The target was a DUF7344 domain-containing protein from Halobacteria.

Target sequence: MSDDGFRDSGDGNTSESPVPDSITRNQTVTEGLDIVCSLLASPRRRYLLYYLLSLDDAVGELDAAVNAVQAYEAAGNRTDNPPPRESLKIDLHHNHLPRLAETRNCAYDRRRGTIRFTPHPTLEELVEHTRYKELN

Starting minibinder: SRPRLRFRFRFKDEESFKEQLKYFQSKLEEFKKGEFKKMEPQELEIMLDLFDIFIEDAEKYLKENPNEELKKIFEEYKKEAEEILAKIKKLLQ

Predicted structure:
């Protein structure tokens, strides 16, 4: 039984309380919409999701994700000061991939840097919708 | 040309439709209170899209599955929703 969910969830998110296990198990389709919209609120997390959506076998790698997100950010960025690759990798590793894993939309092996994309059907469909609007 | 995939609401049965309508009624009440102002801009844009898509898909469902009482409830919601959403979209321009 691993129900010590305060270990990671309280760090860095002072305005958001840890979610109890009972709430995550009681998600309805409508509660899922709130979570999906929140996941899509970050441009960088959207780019990560577009990379994951492109995978033929639903298996990705952290370094490949970094390369893909970097390319997406470069294509959409009109400024002379793109983010450093190291900063991007840190952000994906410590923030975005853990958030997707916490919401059960991927399995992230931190030691191997491997990602298995396991999206809820609602997330998958809305990511495809958002990708079309944002990239076209 | 049309997008390859487009998000759509699907209603398994009338109970599912009623549950999703209640969700959007509740979200509309939150928007009427101004809670959309606390949302991230991209999150708000996505939610506005979902309101529009739901209205479109709900109309199709009710046309294919007639229910006079449910149609009246939906039409009252739709009228109010379109008024509020139009104001919010204008504020975002």
């Amino acid at each position: 039984m691993s129900d010590d969910g305060f270990r990671d969830s309280g760090d860095g998110n002072t305005s958001e309380s840890p979610v109890p296990d009972s709430i995550t198990r009681n998600q309805t389709v409508t509660e899922g919409l709130d979570i999906v919209c929140s996941l899509l609120a970050s441009p960088r997390r959207r780019y990560l999701l577009y990379y994951l959506l492109s995978l033929d076998d639903a298996v990705g790698e952290l370094d490949a994700a970094v390369n893909a997100v970097q390319a997406y950010e470069a294509a959409g960025n009109r400024t002379d000061n793109p983010p450093p690759r190291e900063s991007l990798k840190i952000d994906l590793h410590h923030n975005h991939l853990p958030r997707l894993a916490e919401t059960r939309n991927c399995a992230y092996d931190r030691r191997r840097g491997t990602i298995r994309f396991t999206p809820h059907p609602t997330l998958e469909e809305l990511v495809e919708h958002t990708r079309y609007k944002e990239l076209n | 040309s049309r997008p390859r995939l487009r998000f759509r609401f699907r209603f398994k049965d009338e109970e599912s439709f009623k549950e999703q309508l209640k969700y959007f009624q509740s979200k509309l009440e939150e928007f009427k209170k101004g809670e959309f102002k606390k949302m991230e801009p991209q999150e708000l844009e996505i939610m506005l899209d979902l309101f529009d898509i739901f209205i479109e898909d709900a109309e199709k469902y009710l046309k294919e599955n007639p229910n006079e009482e449910l149609k009246k409830i939906f039409e009252e919601y739709k009228k109010e929703a379109e008024e509020i959403l139009a104001k919010i979209k204008k504020l975002l321009q």

All structures and binding effects here were computed rather than measured, and may be mistaken.

## Variant 1: positions 40, 43 and 50

With glutamine in place of Glu40, tyrosine in place of Glu43 and arginine in place of Leu50, the binder was predicted to grip the target far worse than the starting design, the initial reference. No reliable complex emerged. Both glutamates had rested on the target's Ala41, and Glu43 also on its Cys37. Leu50 had met the target's Leu33 and Leu126, a greasy patch that probably tolerated a charge poorly.

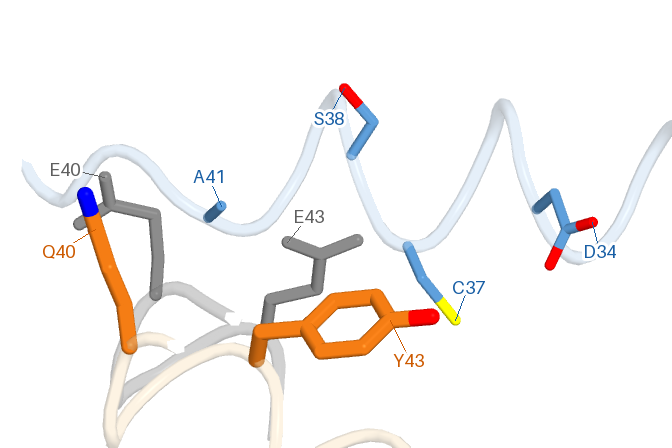
Gln40 and Tyr43 overlaid on the reference pose near target Cys37 and Ala41, with old side chains gray, new ones orange and target residues blue. In every panel, a dashed line is a polar contact in that particular model; some don't hold up in repeat predictions, and the text doesn't count them.

## Variant 2: positions 19, 20 and 47

The set of arginine in place of Glu19, lysine in place of Gln20 and leucine in place of Met47 badly underperformed the reference in the prediction. The binder found no convincing placement. Gln20 had leaned on the target's Thr30, Met47 had only grazed its Cys37, and Glu19 had no lasting partner, so the contacts offered little explanation.

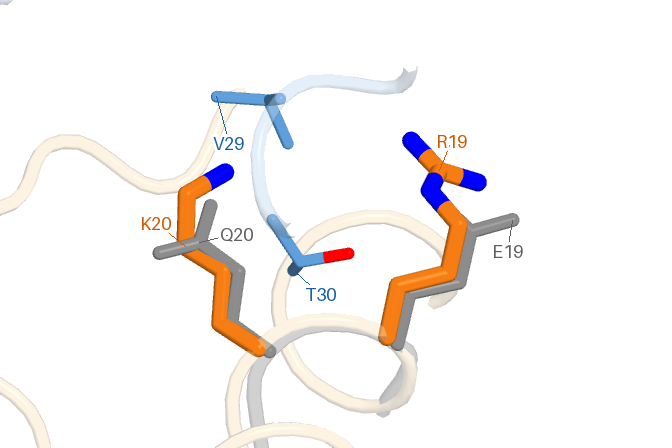
Lys20 and Arg19 overlaid on the reference pose near target Val29 and Thr30.

## Variant 3: positions 5, 19 and 46

Methionine in place of Leu5, arginine in place of Glu19 and tyrosine in place of Ile46 together hurt predicted binding severely. The docking became uncertain. Positions 5 and 19 had been peripheral, whereas Ile46, on the binder's second helix, had nestled against the target's Leu40 and Leu126. A long ring with a polar tip may not have fitted there.

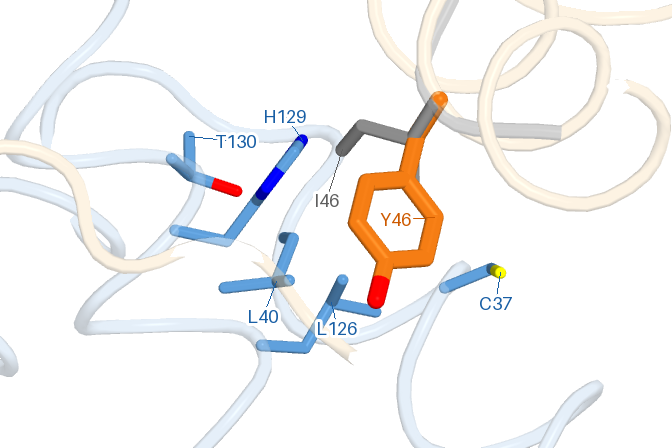
Tyr46 overlaid on the reference pose among target Leu40, Leu126 and Thr130.

## Variant 4: positions 40 and 47

Serine in place of Glu40 and tryptophan in place of Met47 gave a tighter predicted binder than the reference. Where methionine had skimmed the target's Cys37, the broad indole lay across its Leu33, Asp34 and Cys37, plausibly filling underused space. Ser40 kept only a light touch on the target's Ala41, and the binder's Tyr23 stopped packing against target Asp34 while retaining its hydrogen bond. The tryptophan seemed the likelier contributor, though it was not tested alone. Both edits entered the reference.

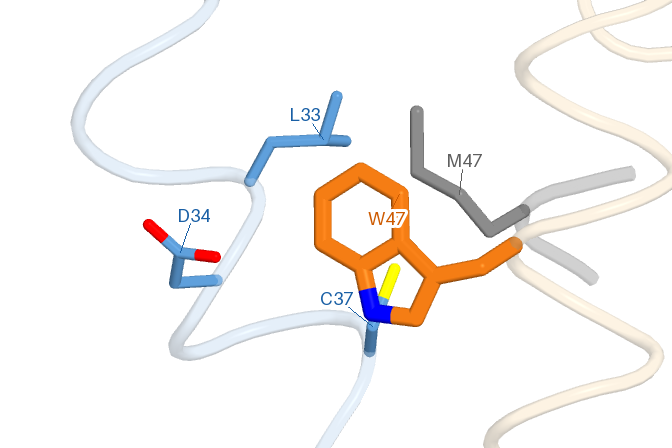
Tryptophan in place of Met47, beside target Leu33, Asp34 and Cys37.

## Variant 5: positions 23 and 43

Introduced together, phenylalanine in place of Tyr23 and arginine in place of Glu43 were a setback for predicted binding. The ring at 23, on the first helix, still covered the target's Thr30 and Leu33, but without a hydroxyl it lost the hydrogen bonds to target Asp34 and the Thr30 backbone. Arg43 traded the target's Cys37 for Ser38 while keeping Ala41, and the binder shifted. Either edit could have been responsible.

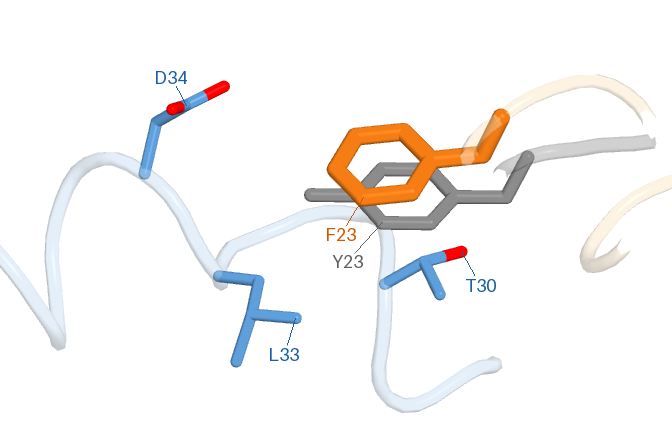
Phenylalanine in place of Tyr23, beside target Thr30, Leu33 and Asp34.

## Variant 6: positions 8, 10 and 43

Under glutamine in place of Arg8, phenylalanine in place of Arg10 and threonine in place of Glu43, modelled binding was worse. Phe10 reached the target's Ile23 but gave up a salt bridge to its Glu125, which Arg8 had also brushed. The shorter Thr43 lost the target's Cys37 and hardly reached Ala41. The new hydrophobic contact apparently did not repay these losses.

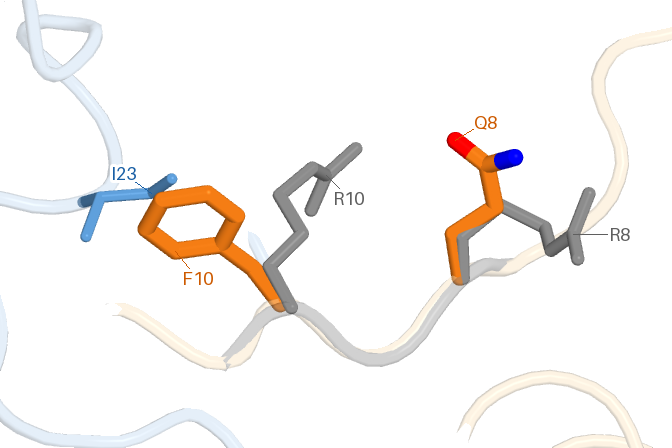
Phe10 and Gln8 near target Ile23, with the reference binder overlaid on the new pose.

## Variant 7: positions 6, 19 and 42

With tryptophan in place of Arg6, arginine in place of Glu19 and aspartate in place of Gln42, the binder was predicted to grip better. Trp6, in the N-terminal loop, kept the contact with the target's His129 and added its Tyr132, both good partners for an aromatic ring. Gln42 had rested on the target's Ala41, whereas Asp42 formed a salt bridge with its Arg46. Position 19 still only grazed target Thr28. The ring and the charge pair were both plausible sources of the gain, and all three edits were carried forward.

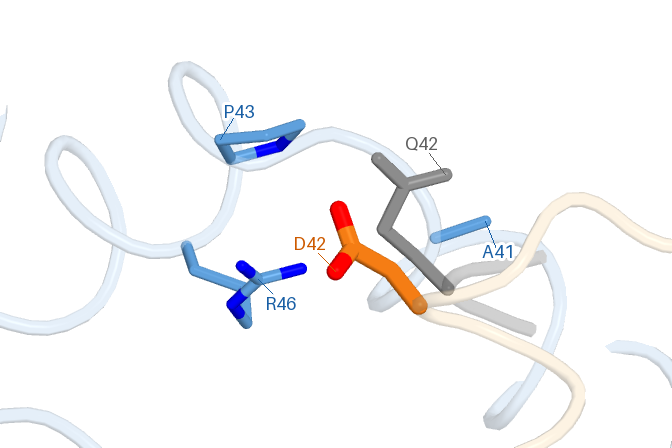
Aspartate in place of Gln42, beside target Ala41, Pro43 and Arg46.

## Variant 8: positions 19, 43 and 49

The combination of tryptophan in place of Arg19, lysine in place of Glu43 and glutamate in place of Asp49 fell far short of the new reference in predicted binding. No dependable pose remained. Asp49 had hydrogen-bonded to the target's His129 and formed a salt bridge with its Lys133, an arrangement that an extra methylene could have upset. The charge reversal at 43, beside target Cys37 and Ala41, was equally suspect.

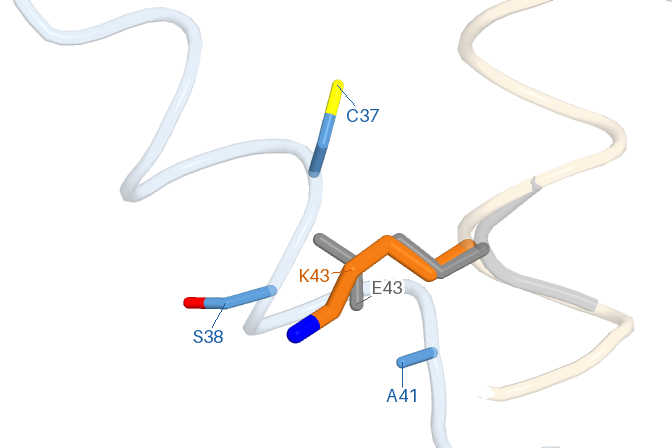
Lys43 overlaid on the reference pose near target Cys37, Ser38 and Ala41.

## Variant 9: positions 19 and 23

Lysine in place of Arg19 and arginine in place of Tyr23 greatly weakened predicted binding. Arg23 kept the target's Thr30 but lost its Leu33 and the hydrogen bond to Asp34. The binder moved, pulling its Phe7 and Phe9 off target Val29 and its Gln20 off Thr30. Position 19 had little contact to lose, so the missing tyrosine was the more probable cause.

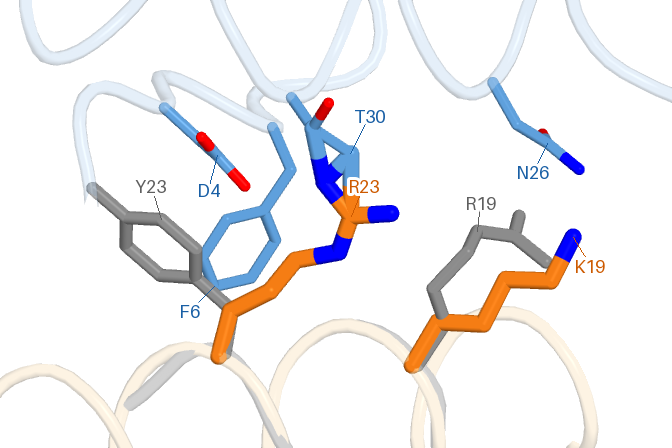
Arg23 and Lys19 near target Asn26 and Thr30, with the reference binder overlaid on the new pose.

## Variant 10: positions 20 and 42

Asparagine in place of Gln20 and leucine in place of Asp42 produced a much looser binder in the model. Asn20 still met the target's Thr30. Leu42 lay against the target's Arg46 and Thr130 but could form no salt bridge. As the pose changed, the binder's Trp6 left target His129 and Tyr132, and its Phe7 left His129. Fresh contacts, from Leu5 to target Leu126 and from Trp6 to target Glu125, evidently did not compensate.

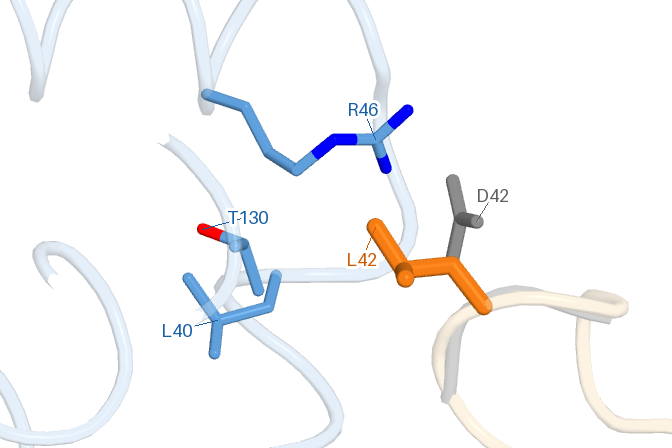
Leu42 near target Leu40, Arg46 and Thr130, with the reference binder overlaid on the new pose.

## Variant 11: positions 16 and 42

Histidine in place of Ser16 and arginine in place of Asp42 were a major setback for computed binding. Arg42 reached the target's Glu134 but also put a positive charge beside its Arg46, presumably turning attraction into repulsion. His16 only skimmed the target's Asn26 and Gln27. Contacts along the binder's first helix rearranged, and its Phe7 lost target Val29 and His129.

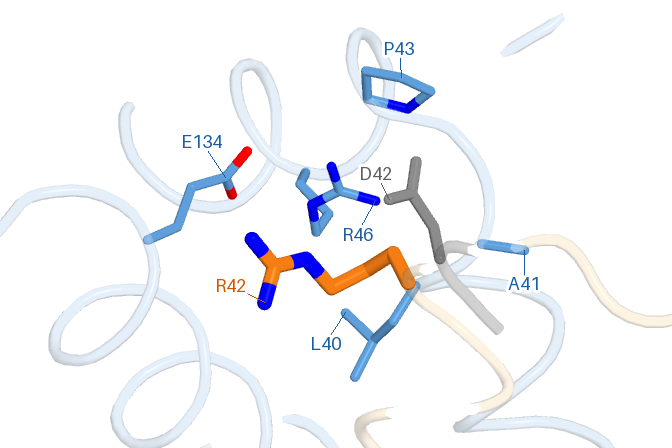
Arginine in place of Asp42, near target Arg46 and Glu134.

## Variant 12: positions 12 and 43

Under arginine in place of Lys12 and alanine in place of Glu43, predicted binding was far worse. Neither residue at 12 engaged the target steadily. Ala43 lost the target's Cys37 and scarcely reached Ala41, and the binder slid. This pointed to Glu43, although reach alone could not explain its value, since long side chains there had also accompanied losses.

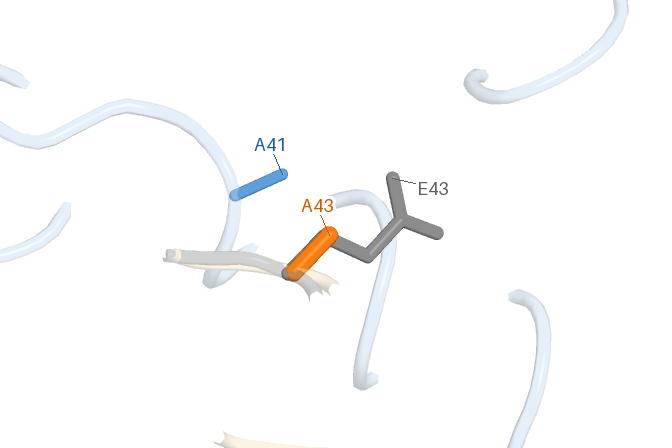
Ala43 near target Ala41, with the reference binder overlaid on the new pose.

## Variant 13: positions 4 and 7

With glutamate in place of Arg4 and glycine in place of Phe7, the binder was expected to hold the target far less well. It could not be placed reliably. Arg4 had no regular partner, but Phe7 had sat among the target's Val29, Thr122, Glu125, Leu126 and His129. Glycine probably emptied that site and loosened the loop as well.

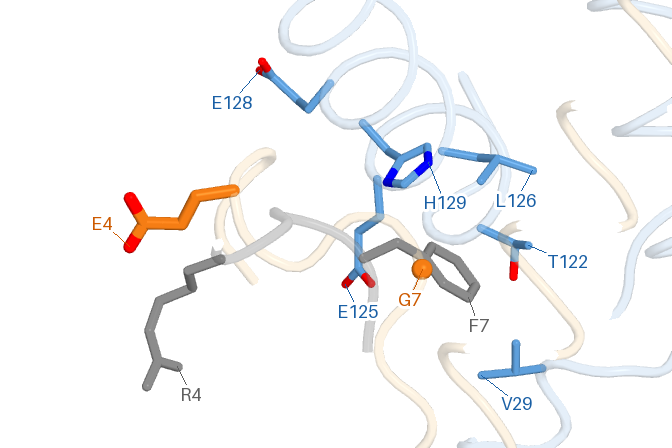
Gly7 and Glu4 overlaid on the reference pose near target Val29, Thr122, Glu125, Leu126 and His129.

## Variant 14: positions 39 and 84

The pairing of isoleucine in place of Met39 and leucine in place of Ile84 outperformed the reference in the prediction. Neither position, one in the loop before the second helix and one in the third helix, touched the target consistently before or after. The contacts therefore did not explain the gain, though better packing within the binder was conceivable. Both edits were kept.

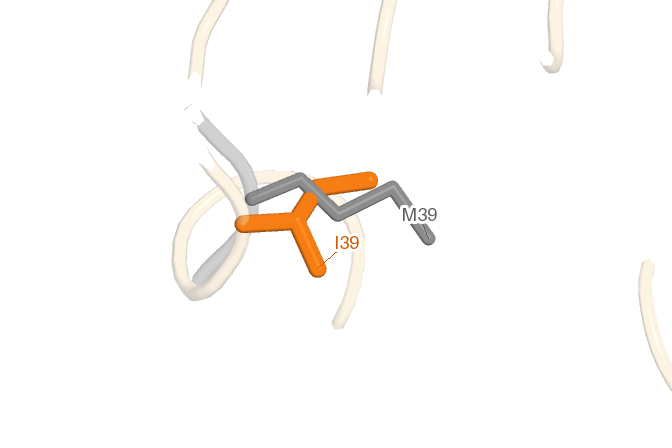
Isoleucine in place of Met39, with no target residue close enough to draw.

## Variant 15: positions 5 and 43

Isoleucine in place of Leu5 and arginine in place of Glu43 sharply reduced predicted binding relative to the updated reference. No trustworthy complex formed. Leu5 had been resting on the target's Tyr132, and Glu43 on its Cys37 and Ala41. Arg43 had permitted a pose in variant 5, so the branching at position 5 or the changed background may have added to the damage.

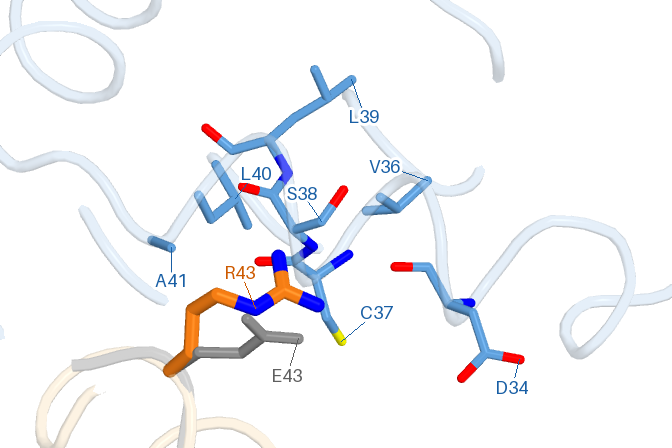
Arg43 overlaid on the reference pose near target Cys37, Ser38 and Ala41.

## Variant 16: positions 2, 42 and 50

Leucine in place of Arg2, lysine in place of Asp42 and methionine in place of Leu50 made a far looser predicted binder. Its placement was unresolved. Lysine removed the acidic partner of the target's Arg46, while the more flexible methionine may have fitted target Leu33 and Leu126 less snugly. Arg2 had made no stable contact.

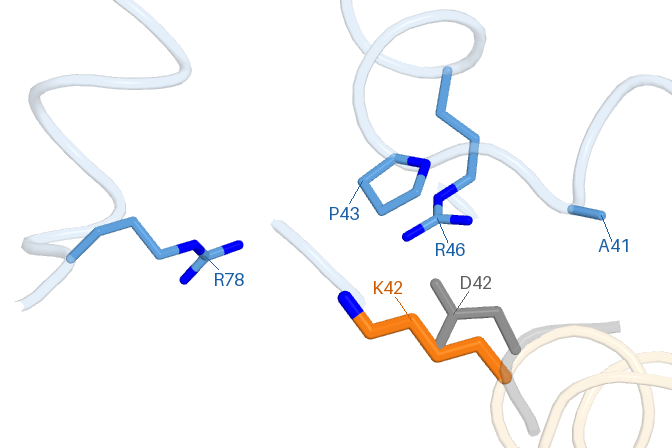
Lys42 overlaid on the reference pose near target Arg46 and Arg78.

## Variant 17: positions 7 and 43

Isoleucine in place of Phe7 and alanine in place of Glu43 were a large step back for modelled binding. Ile7 held the target's Glu125 and Leu126 but lost Val29, Thr122 and His129, suggesting that a smaller hydrophobe could not span the site. Nearby, the binder's Leu5 and Trp6 left target Tyr132, and its Arg10 lost the salt bridge to target Glu125. Ala43 again missed the target's Cys37.

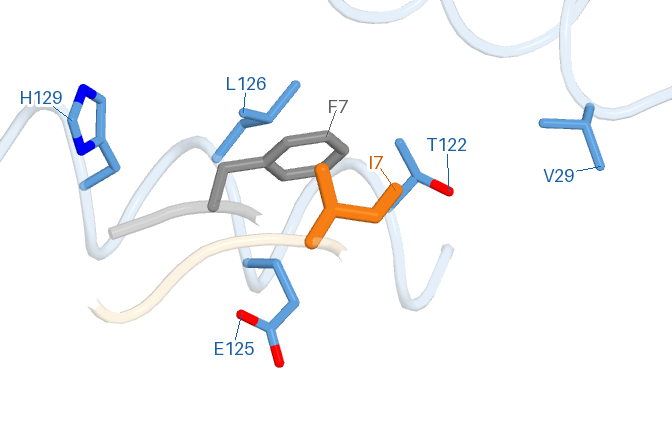
Isoleucine in place of Phe7, among target Val29, Thr122, Glu125, Leu126 and His129.

## What the target wanted

The best design was variant 14, carrying Trp6, Arg19, Ile39, Ser40, Asp42, Trp47 and Leu84. It was predicted to bind far better than the start, with a confidently modelled interface.

Final sequence: SRPRLWFRFRFKDEESFKRQLKYFQSKLEEFKKGEFKKISPDELEIWLDLFDIFIEDAEKYLKENPNEELKKIFEEYKKEAEELLAKIKKLLQ

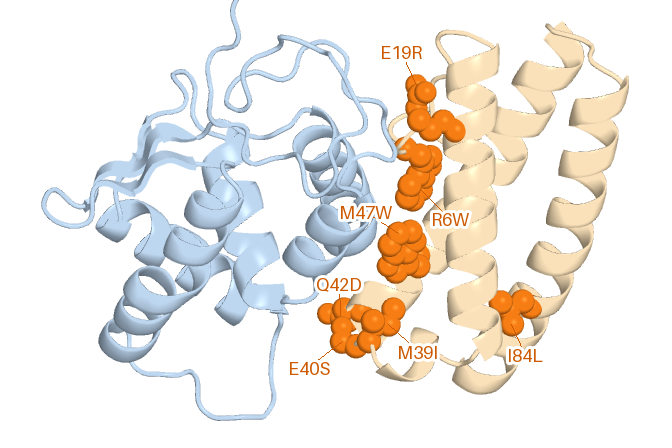
The final complex, with the target pale blue, the binder pale orange and side chains that differ from the start as orange spheres.

Since edits always came in groups, the preferences at single positions remained inferences. The predictions favored a hydrophobic center, with the binder's Ile46 and Leu50 against the target's Leu33, Leu40 and Leu126, and Trp47 across its Leu33, Asp34 and Cys37. They favored aromatics in the binder's N-terminal loop: Trp6 on target His129 and Tyr132, Phe7 between target Val29 and Leu126, and Phe9 beside target Leu33. At binder position 23 they favored tyrosine, which combined ring packing with a hydrogen bond to target Asp34.

Around that center, the favored designs matched charges, pairing the binder's Asp42, Asp49, Arg10 and Lys27 with the target's Arg46, Lys133, Glu125 and Asp34, respectively. They also kept Glu43 against target Cys37 and Ala41, as every variant replacing it fared worse. The predictions argued against a positive or greasy residue at binder position 42, a smaller side chain at 7, losing the tyrosine at 23, and placing a charge or a bulky polar ring against the target's leucines.